Mutating a minibinder against a Uma2 family endonuclease

The target is a Uma2 family endonuclease from Chloroflexota.

Target sequence: MASRARTTGGRTPGGPGRRRPEEAAMTTLQTGTKLTYEEYLETPETMVRCEVVDGEVIVAGPSLYHQTISGNINEPVRAFVRRNRLGRVFYAPVDVIVRRDPLRVRQPDLLFVSNERASILGERIEGGPDLVVEIIPTSNTRAEIESRLADYASLNVRECWLVYPQLHAVEVLRLEGGEWHRAYIRGAGESVESAVLPGLELQITEIFEDA

Starting binder sequence: SDEEKKKIFKNEIINSLVAFVKSLAAIVKESDEDSEESKIIKETIKSIKELLVEIILDPHPGDN

Computed backbone of the complex, before any changes:
Amino acid sequence: MASRARTTGGRTPGGPGRRRPEEAAMTTLQTGTKLTYEEYLETPETMVRCEVVDGEVIVAGPSLYHQTISGNINEPVRAFVRRNRLGRVFYAPVDVIVRRDPLRVRQPDLLFVSNERASILGERIEGGPDLVVEIIPTSNTRAEIESRLADYASLNVRECWLVYPQLHAVEVLRLEGGEWHRAYIRGAGESVESAVLPGLELQITEIFEDA
Amino acid sequence: SDEEKKKIFKNEIINSLVAFVKSLAAIVKESDEDSEESKIIKETIKSIKELLVEIILDPHPGDN
């Protein structure tokens, strides 16, 4: 699903300091671009994953390995959620608005929103999903991961999966008292289980199959 | 380059530790879970997995 709808804001001629409509409409999302919330809403729809950190755009493209792992998680999670009518599942690119000012937008690799939290679902997601899954490339730093986790904690996300392709392992974190706590790290021969999706069980070998 | 050599060395360490975990897991699978040796090996596996996450997230682990 595209991450934004195009919205044209009016500007009076000669207005001070505002971005002109044609400049906003012509803005291509590139790393380093600085955007307000309203300007972000006016950017063209794209299939390129991008995030915004305190107004600054960060663009990243997935590898085939990443897409394979993402699909291996998305398929069984989506099937489980739909079969049991528990809510909605989305995968990147999908906007989660963390904060409008300064603008922070995350695009988790996969997320689940329960029926209880359905009010956060609009054209974009404004609020905390119940579950977020992040597939961690070897290029990520600790600071980048901690920044993501802080954003998700600020939205009261309940559970986060950190998927490590190099280890064929999954780290499950649960938010308790505003802080992330490791429930476990599991690898081949074990399964991923979720507190927010009781009864879901994913074999870790299947997560990394064909990857 | 020095950065490529550091990346290769880091990957060799990770691959070695992953192989070690697999070996320990095979030993535990063949043993009864009631032995003290099995308990030590399981704790070692857990510690190595935690170390692997730290290595992946910080190519220059802190000197703490």

Every structure and outcome here reflects a computer model's picture of the interface, and none was measured in a lab.

Round 1 tried E33P, and by the score it was about level with the starting design. Binder position 33 lies in a loop, where neither glutamate nor proline kept steady contact with the target. Proline restricts the backbone, which this loop apparently tolerated. The mutation was not kept.

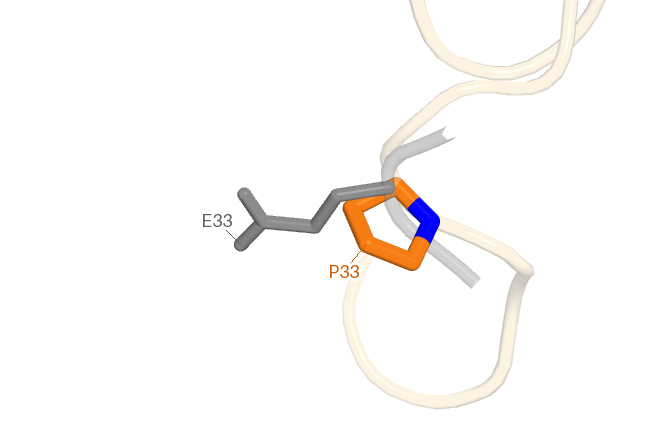
E33P, with the old binder laid onto the new pose and no target residue near enough to draw; close-ups show old side chains in gray, new ones in orange and target residues in blue. Only one of the repeated predictions is pictured each time, with dashes for its possible hydrogen bonds; the text counts only contacts that most of the models share.

Round 2 combined E50Y, L57V and D58W for a predicted loss. In the binder's second helix, Glu50 had formed a salt bridge with the target's Arg182 and rested against its Ile185, while Leu57 lay against the target's Arg142 and Ile145. Asp58, in the following loop, only grazed Arg142. The mutant could not be placed reliably. Losing a charge pair, shortening a hydrophobic side chain or adding a bulky ring could each have been responsible.

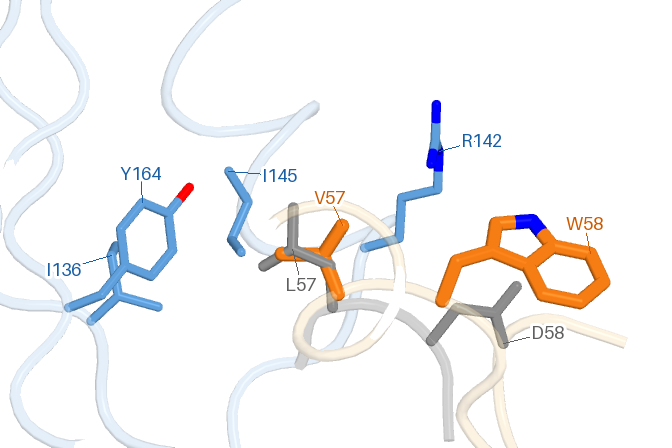
L57V and D58W, shown with the target's Ile136, Arg142, Ile145 and Tyr164.

With N11K and E50Q in round 3, the modelled interface deteriorated. Asn11, in the binder's first helix, had hydrogen bonded to the target's Gln166. Lysine is longer and charged, so it may not reproduce that bond, and glutamine at 50 lacks the negative charge that complemented the target's Arg182. No dependable pose emerged to distinguish these possibilities.

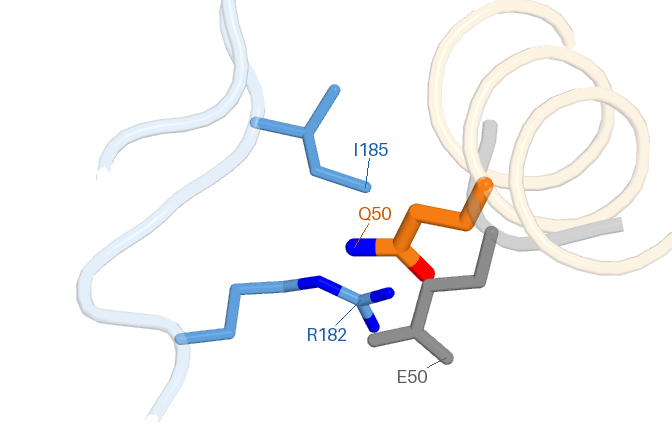
E50Q, shown with the target's Arg182 and Ile185.

Round 4, L52V with V53W, was inferior by the score. In the second helix, Leu52 had touched the target's Leu167, and Val53 had sat against its Tyr164 and Ile185. The model was unsure where the mutant belonged. Valine may have been too short at 52, or tryptophan too large for the space at 53.

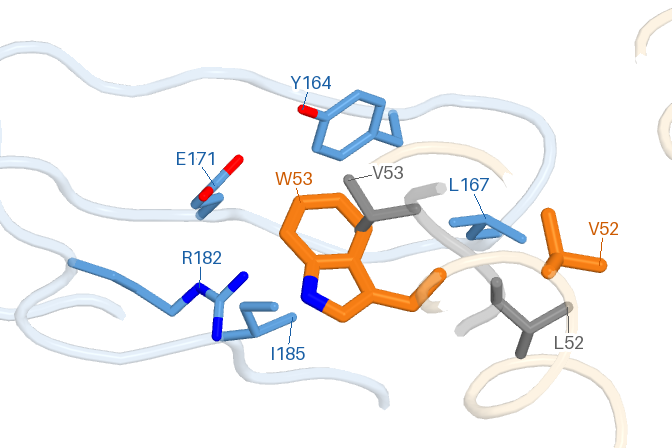
V53W and L52V among the target's Tyr164, Leu167, Glu171, Arg182 and Ile185.

L52F and E54K gave a predicted loss in round 5. Phenylalanine put a rigid ring where leucine had met the target's Leu167. Glu54, on the same binder helix, had formed a salt bridge with the target's Arg142, so lysine would be expected to turn attraction into repulsion. Both are plausible costs, but the mutant's position was too uncertain to reveal new contacts.

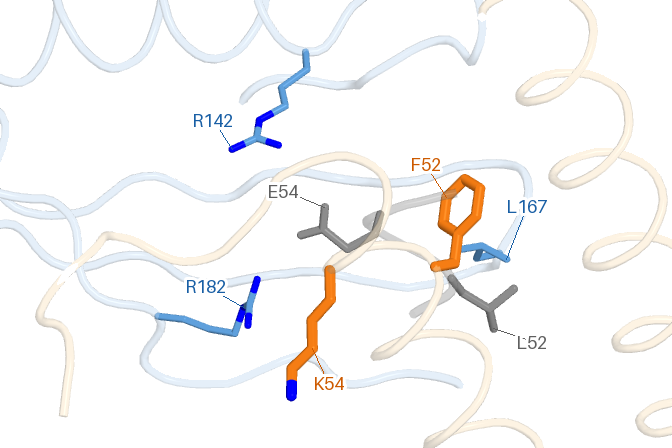
L52F and E54K, shown with the target's Arg142, Leu167 and Arg182.

Round 6 tested E50D alone, and the modelled interface deteriorated. Aspartate keeps the negative charge but is one methylene shorter, and the binder no longer had a convincing placement. Glutamate's length may help it reach the target's Arg182 and Ile185, and aspartate is also less comfortable in a helix. Charge alone was evidently not enough, and the starting sequence remained the best design so far.

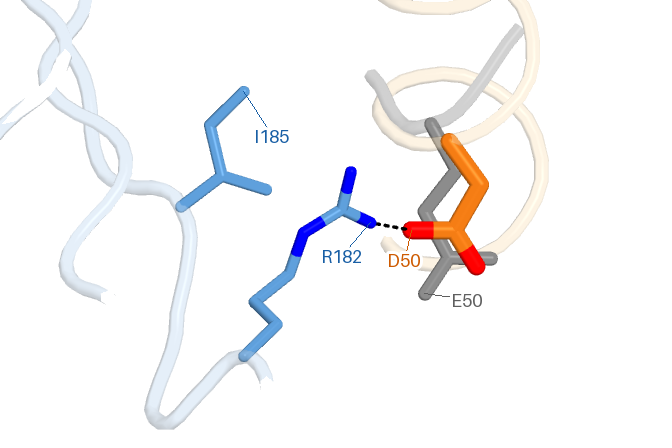
E50D beside the target's Arg182 and Ile185.

Round 7 paired K22F with I56F and produced a large predicted gain. Lys22, in the first helix, had made no lasting target contact, whereas Phe22 lay against the target's His168 and Ala188. In the second helix, Ile56 had touched the target's Tyr164 and Leu167, and Phe56 kept both while reaching Ile136 and Thr138 as well. The broad rings probably buried surface that had been left uncovered, though their separate shares are unknown. Both were carried forward into the new best design so far.

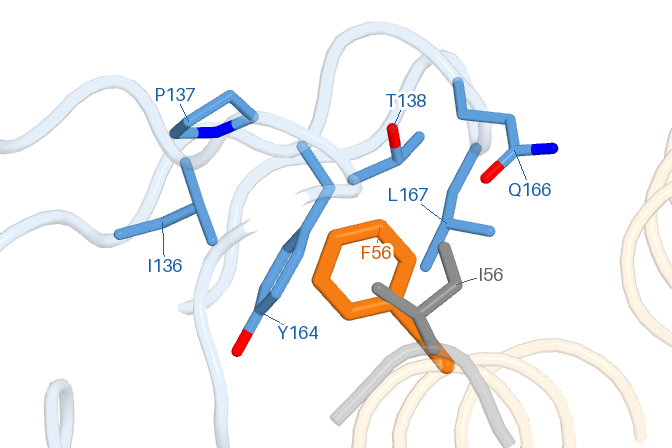
I56F, shown with the target's Ile136, Pro137, Thr138, Tyr164, Gln166 and Leu167.

In round 8, L52W was far inferior by the score to that design. Leucine had rested against the target's Leu167, and with tryptophan the model found no trustworthy arrangement. Since this mutation came alone, the cost belongs to position 52. Together with the valine and phenylalanine variants, it suggests a site sensitive to shape, where extra hydrophobic bulk is no substitute for fit.

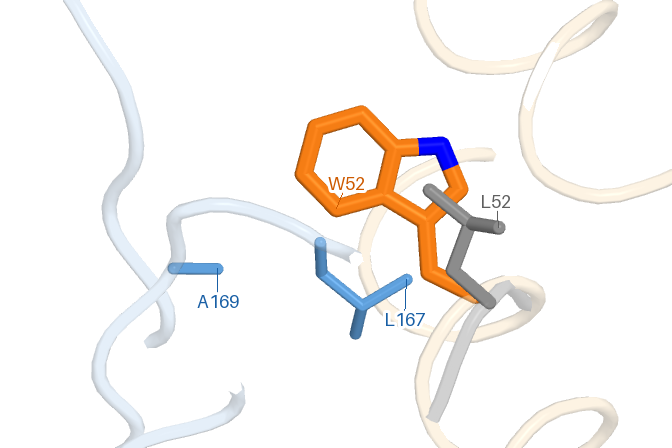
L52W near the target's Leu167 and Ala169.

Round 9 brought N11Y, V18W and V53M, and the modelled interface deteriorated sharply. Asn11 had supplied the hydrogen bond to the target's Gln166, Val18 in the first helix had touched the target's Leu167, and Val53 had met its Tyr164 and Ile185. All three replacements are larger, so crowding is a reasonable guess, but there was no reliable pose in which to check it.

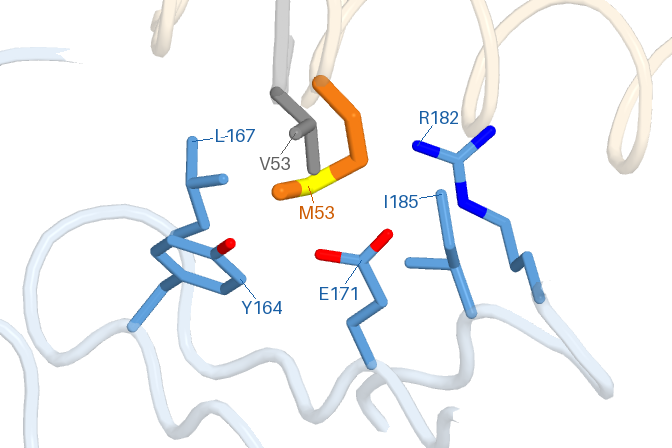
V53M among the target's Tyr164, Leu167, Glu171, Arg182 and Ile185.

A large predicted loss followed V18F, E50H and L52M in round 10. The binder's Val18 and Leu52 had both contacted the target's Leu167, one from each helix, and Glu50 in the best design so far leaned on the target's Ile185. The mutant's placement was again uncertain. Reshaping two side chains around the same target leucine may have spoiled the fit, although histidine at 50 could also have contributed.

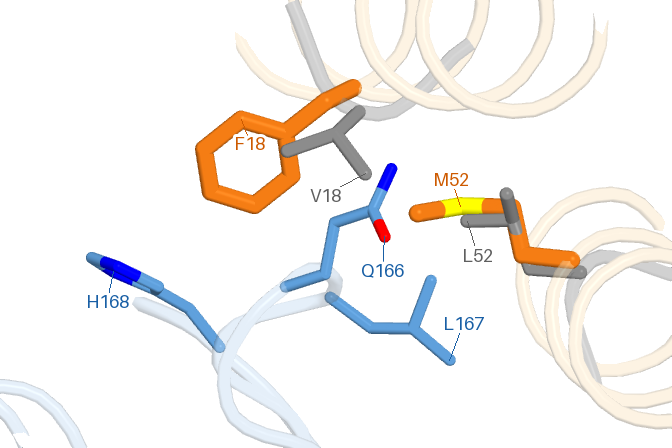
V18F and L52M, shown with the target's Gln166, Leu167 and His168.

Round 11 made the single mutation P61F, which was superior by the score. Position 61 is in the loop at the binder's C-terminal end, and neither proline nor phenylalanine held a steady contact with the target, so the contacts do not explain the result. Phe61 joined the best design so far.

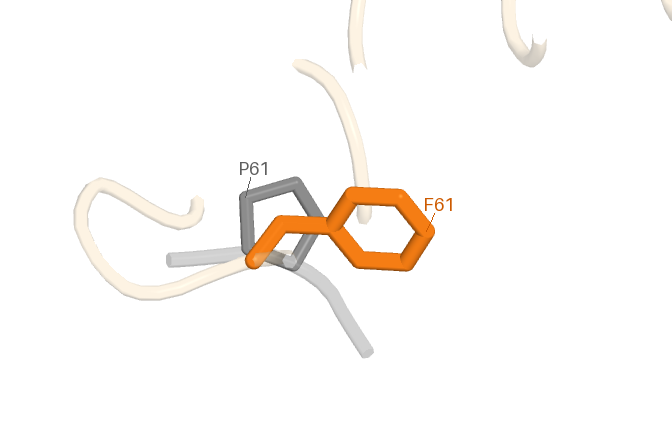
P61F, with no target residue close enough to be drawn.

I14T, in round 12, was a predicted loss. Ile14 in the first helix had lain against the target's Gln166, and Thr14 still did. Threonine is smaller and more polar, so it probably covered the nonpolar part of that glutamine less well, even though the partner was unchanged. Isoleucine stayed.

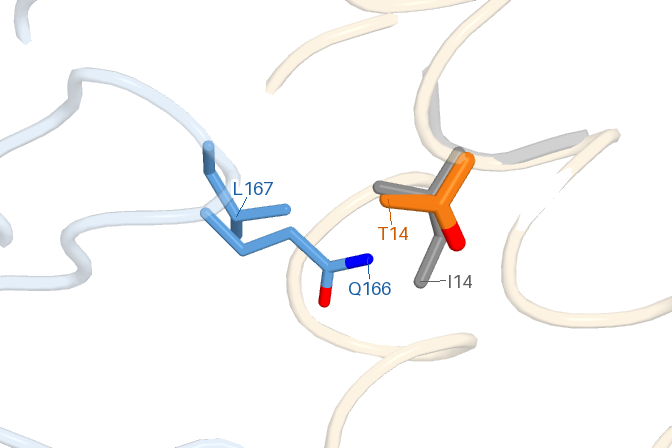
I14T beside the target's Gln166 and Leu167.

Round 13 combined A25G, K49V and E50K, and the result was far inferior by the score. Ala25 in the first helix had touched the target's Ala188, a contact that glycine lost. Lys49 in the second helix had lain against the target's Ile185, hydrogen bonded to its backbone and formed a salt bridge with Glu190. Val49 touched the target's Ile185 and Gly187 but made neither polar interaction.

At binder position 50, glutamate and lysine alike only brushed the target's Arg182 and Ile185, though lysine brought a positive charge near the arginine. The binder's Val53 picked up a contact with the target's Leu167, which did not compensate. Glycine also tends to loosen helices, so any of the three mutations could have contributed, and none was kept.

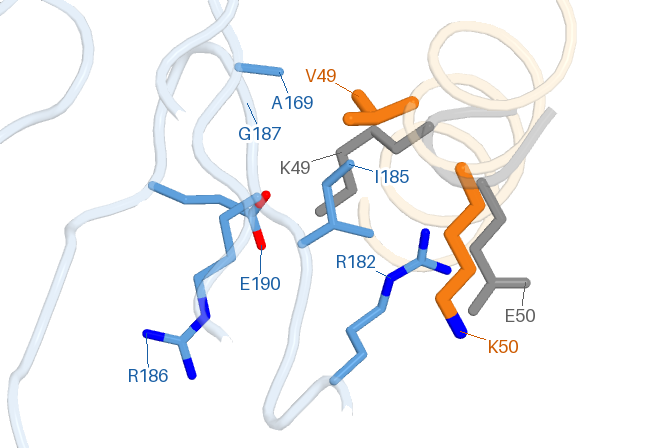
K49V and E50K, shown with the target's Ala169, Arg182, Ile185, Arg186, Gly187 and Glu190.

With I13V, E33P and K49L in round 14, the modelled interface improved. Binder positions 13, in the first helix, and 33, in the loop, had no steady target contact before or after. Leu49 gave up lysine's hydrogen bond and salt bridge but lay along the target's Ile185, Arg186 and Gly187, and the binder's Glu50 regained its salt bridge with the target's Arg182.

Leucine reaches farther than valine and suits a helix better, which may let it cover this stretch more fully. It is the likeliest contributor, particularly as E33P alone had been neutral, but it was never tested separately. The result also suggests that lysine's polar contacts were dispensable. All three mutations entered the best design so far.

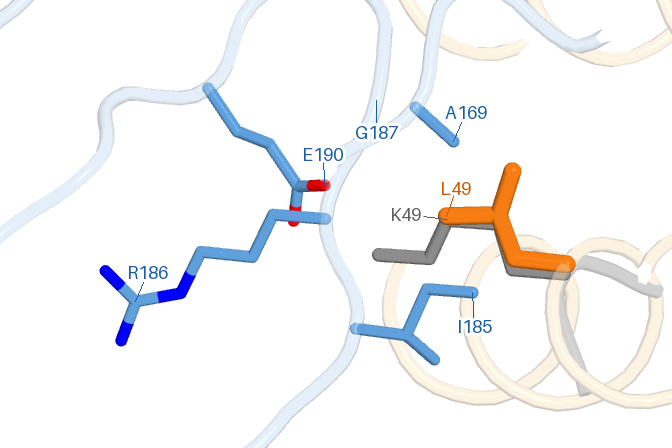
K49L, shown with the target's Ala169, Ile185, Arg186, Gly187 and Glu190.

Round 15 tried G62L, leaving the modelled interface essentially unchanged. Neither glycine nor leucine at this position in the binder's terminal loop engaged the target steadily, so the added hydrophobic side chain apparently had nothing to cover. Glycine was retained.

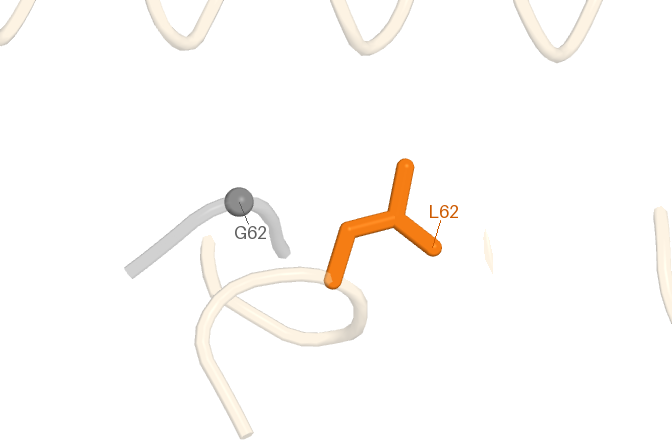
G62L, with the old binder laid onto the new pose and no target residue near enough to draw.

F22Q and F56K together made round 16 a predicted loss. Gln22 only skimmed the target's His168 and Ala188, where phenylalanine had rested. Lys56 still touched the target's Tyr164 and Leu167 and formed hydrogen bonds to the backbone of Pro137 and Thr138, but it lost the ring's packing against Ile136 and Thr138. The new bonds seemingly could not repay the lost nonpolar coverage. This agrees with round 7, though again the two positions changed together.

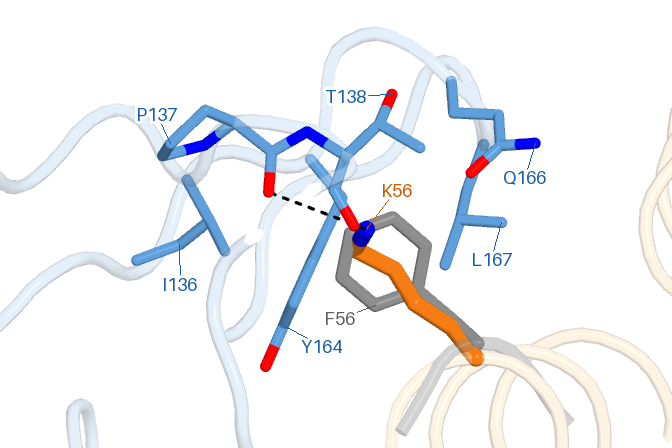
F56K, shown with the target's Ile136, Pro137, Thr138, Tyr164, Gln166 and Leu167.

The best design overall was the one from round 14, carrying I13V, K22F, E33P, K49L, I56F and P61F. It was far superior to the start by the score, and its interface was predicted with confidence.

Final binder sequence: SDEEKKKIFKNEVINSLVAFVFSLAAIVKESDPDSEESKIIKETIKSILELLVEIFLDPHFGDN

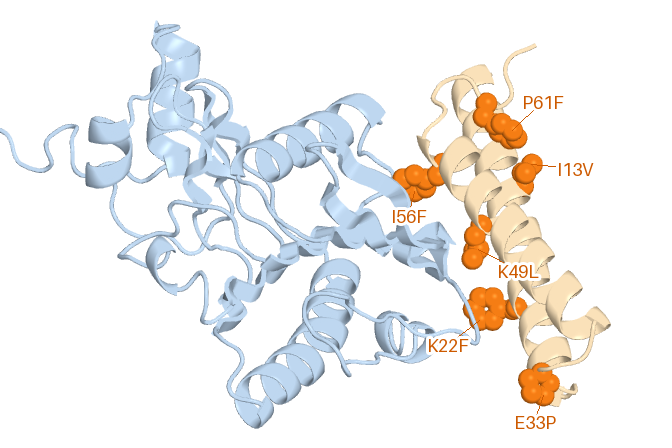
The whole final complex, with the target in pale blue, the binder in pale orange and side chains that differ from the start as orange spheres.

For this target, the predictions favor a closely fitted, mostly hydrophobic face built from two helices. The binder's Val18, Leu52 and Phe56 gather around the target's Leu167, with Val53 and Phe56 on its Tyr164. Phenylalanines at 22 and 56 are favored as a pair, the first covering the target's His168 and Ala188 and the second extending to its Ile136 and Thr138. Leucine appears to suit position 49 along target residues 185 to 187, and Ala25 adds a small contact with the target's Ala188. Isoleucine is preferred to threonine at 14, against the target's Gln166. Phe61 is favored too, without an interface contact to explain it.

Around that face, the predictions favor keeping the binder's Asn11 for its hydrogen bond to the target's Gln166, Glu50 opposite the target's Arg182, and Glu54 and Leu57 at the target's Arg142. The clearest things to avoid are aspartate at 50, tryptophan at 52 and threonine at 14, each a predicted loss on its own. On evidence from combined mutations only, the predictions also disfavor larger residues at 18 and 53, lysines facing the two target arginines, glycine at 25, and polar replacements for the phenylalanines at 22 and 56.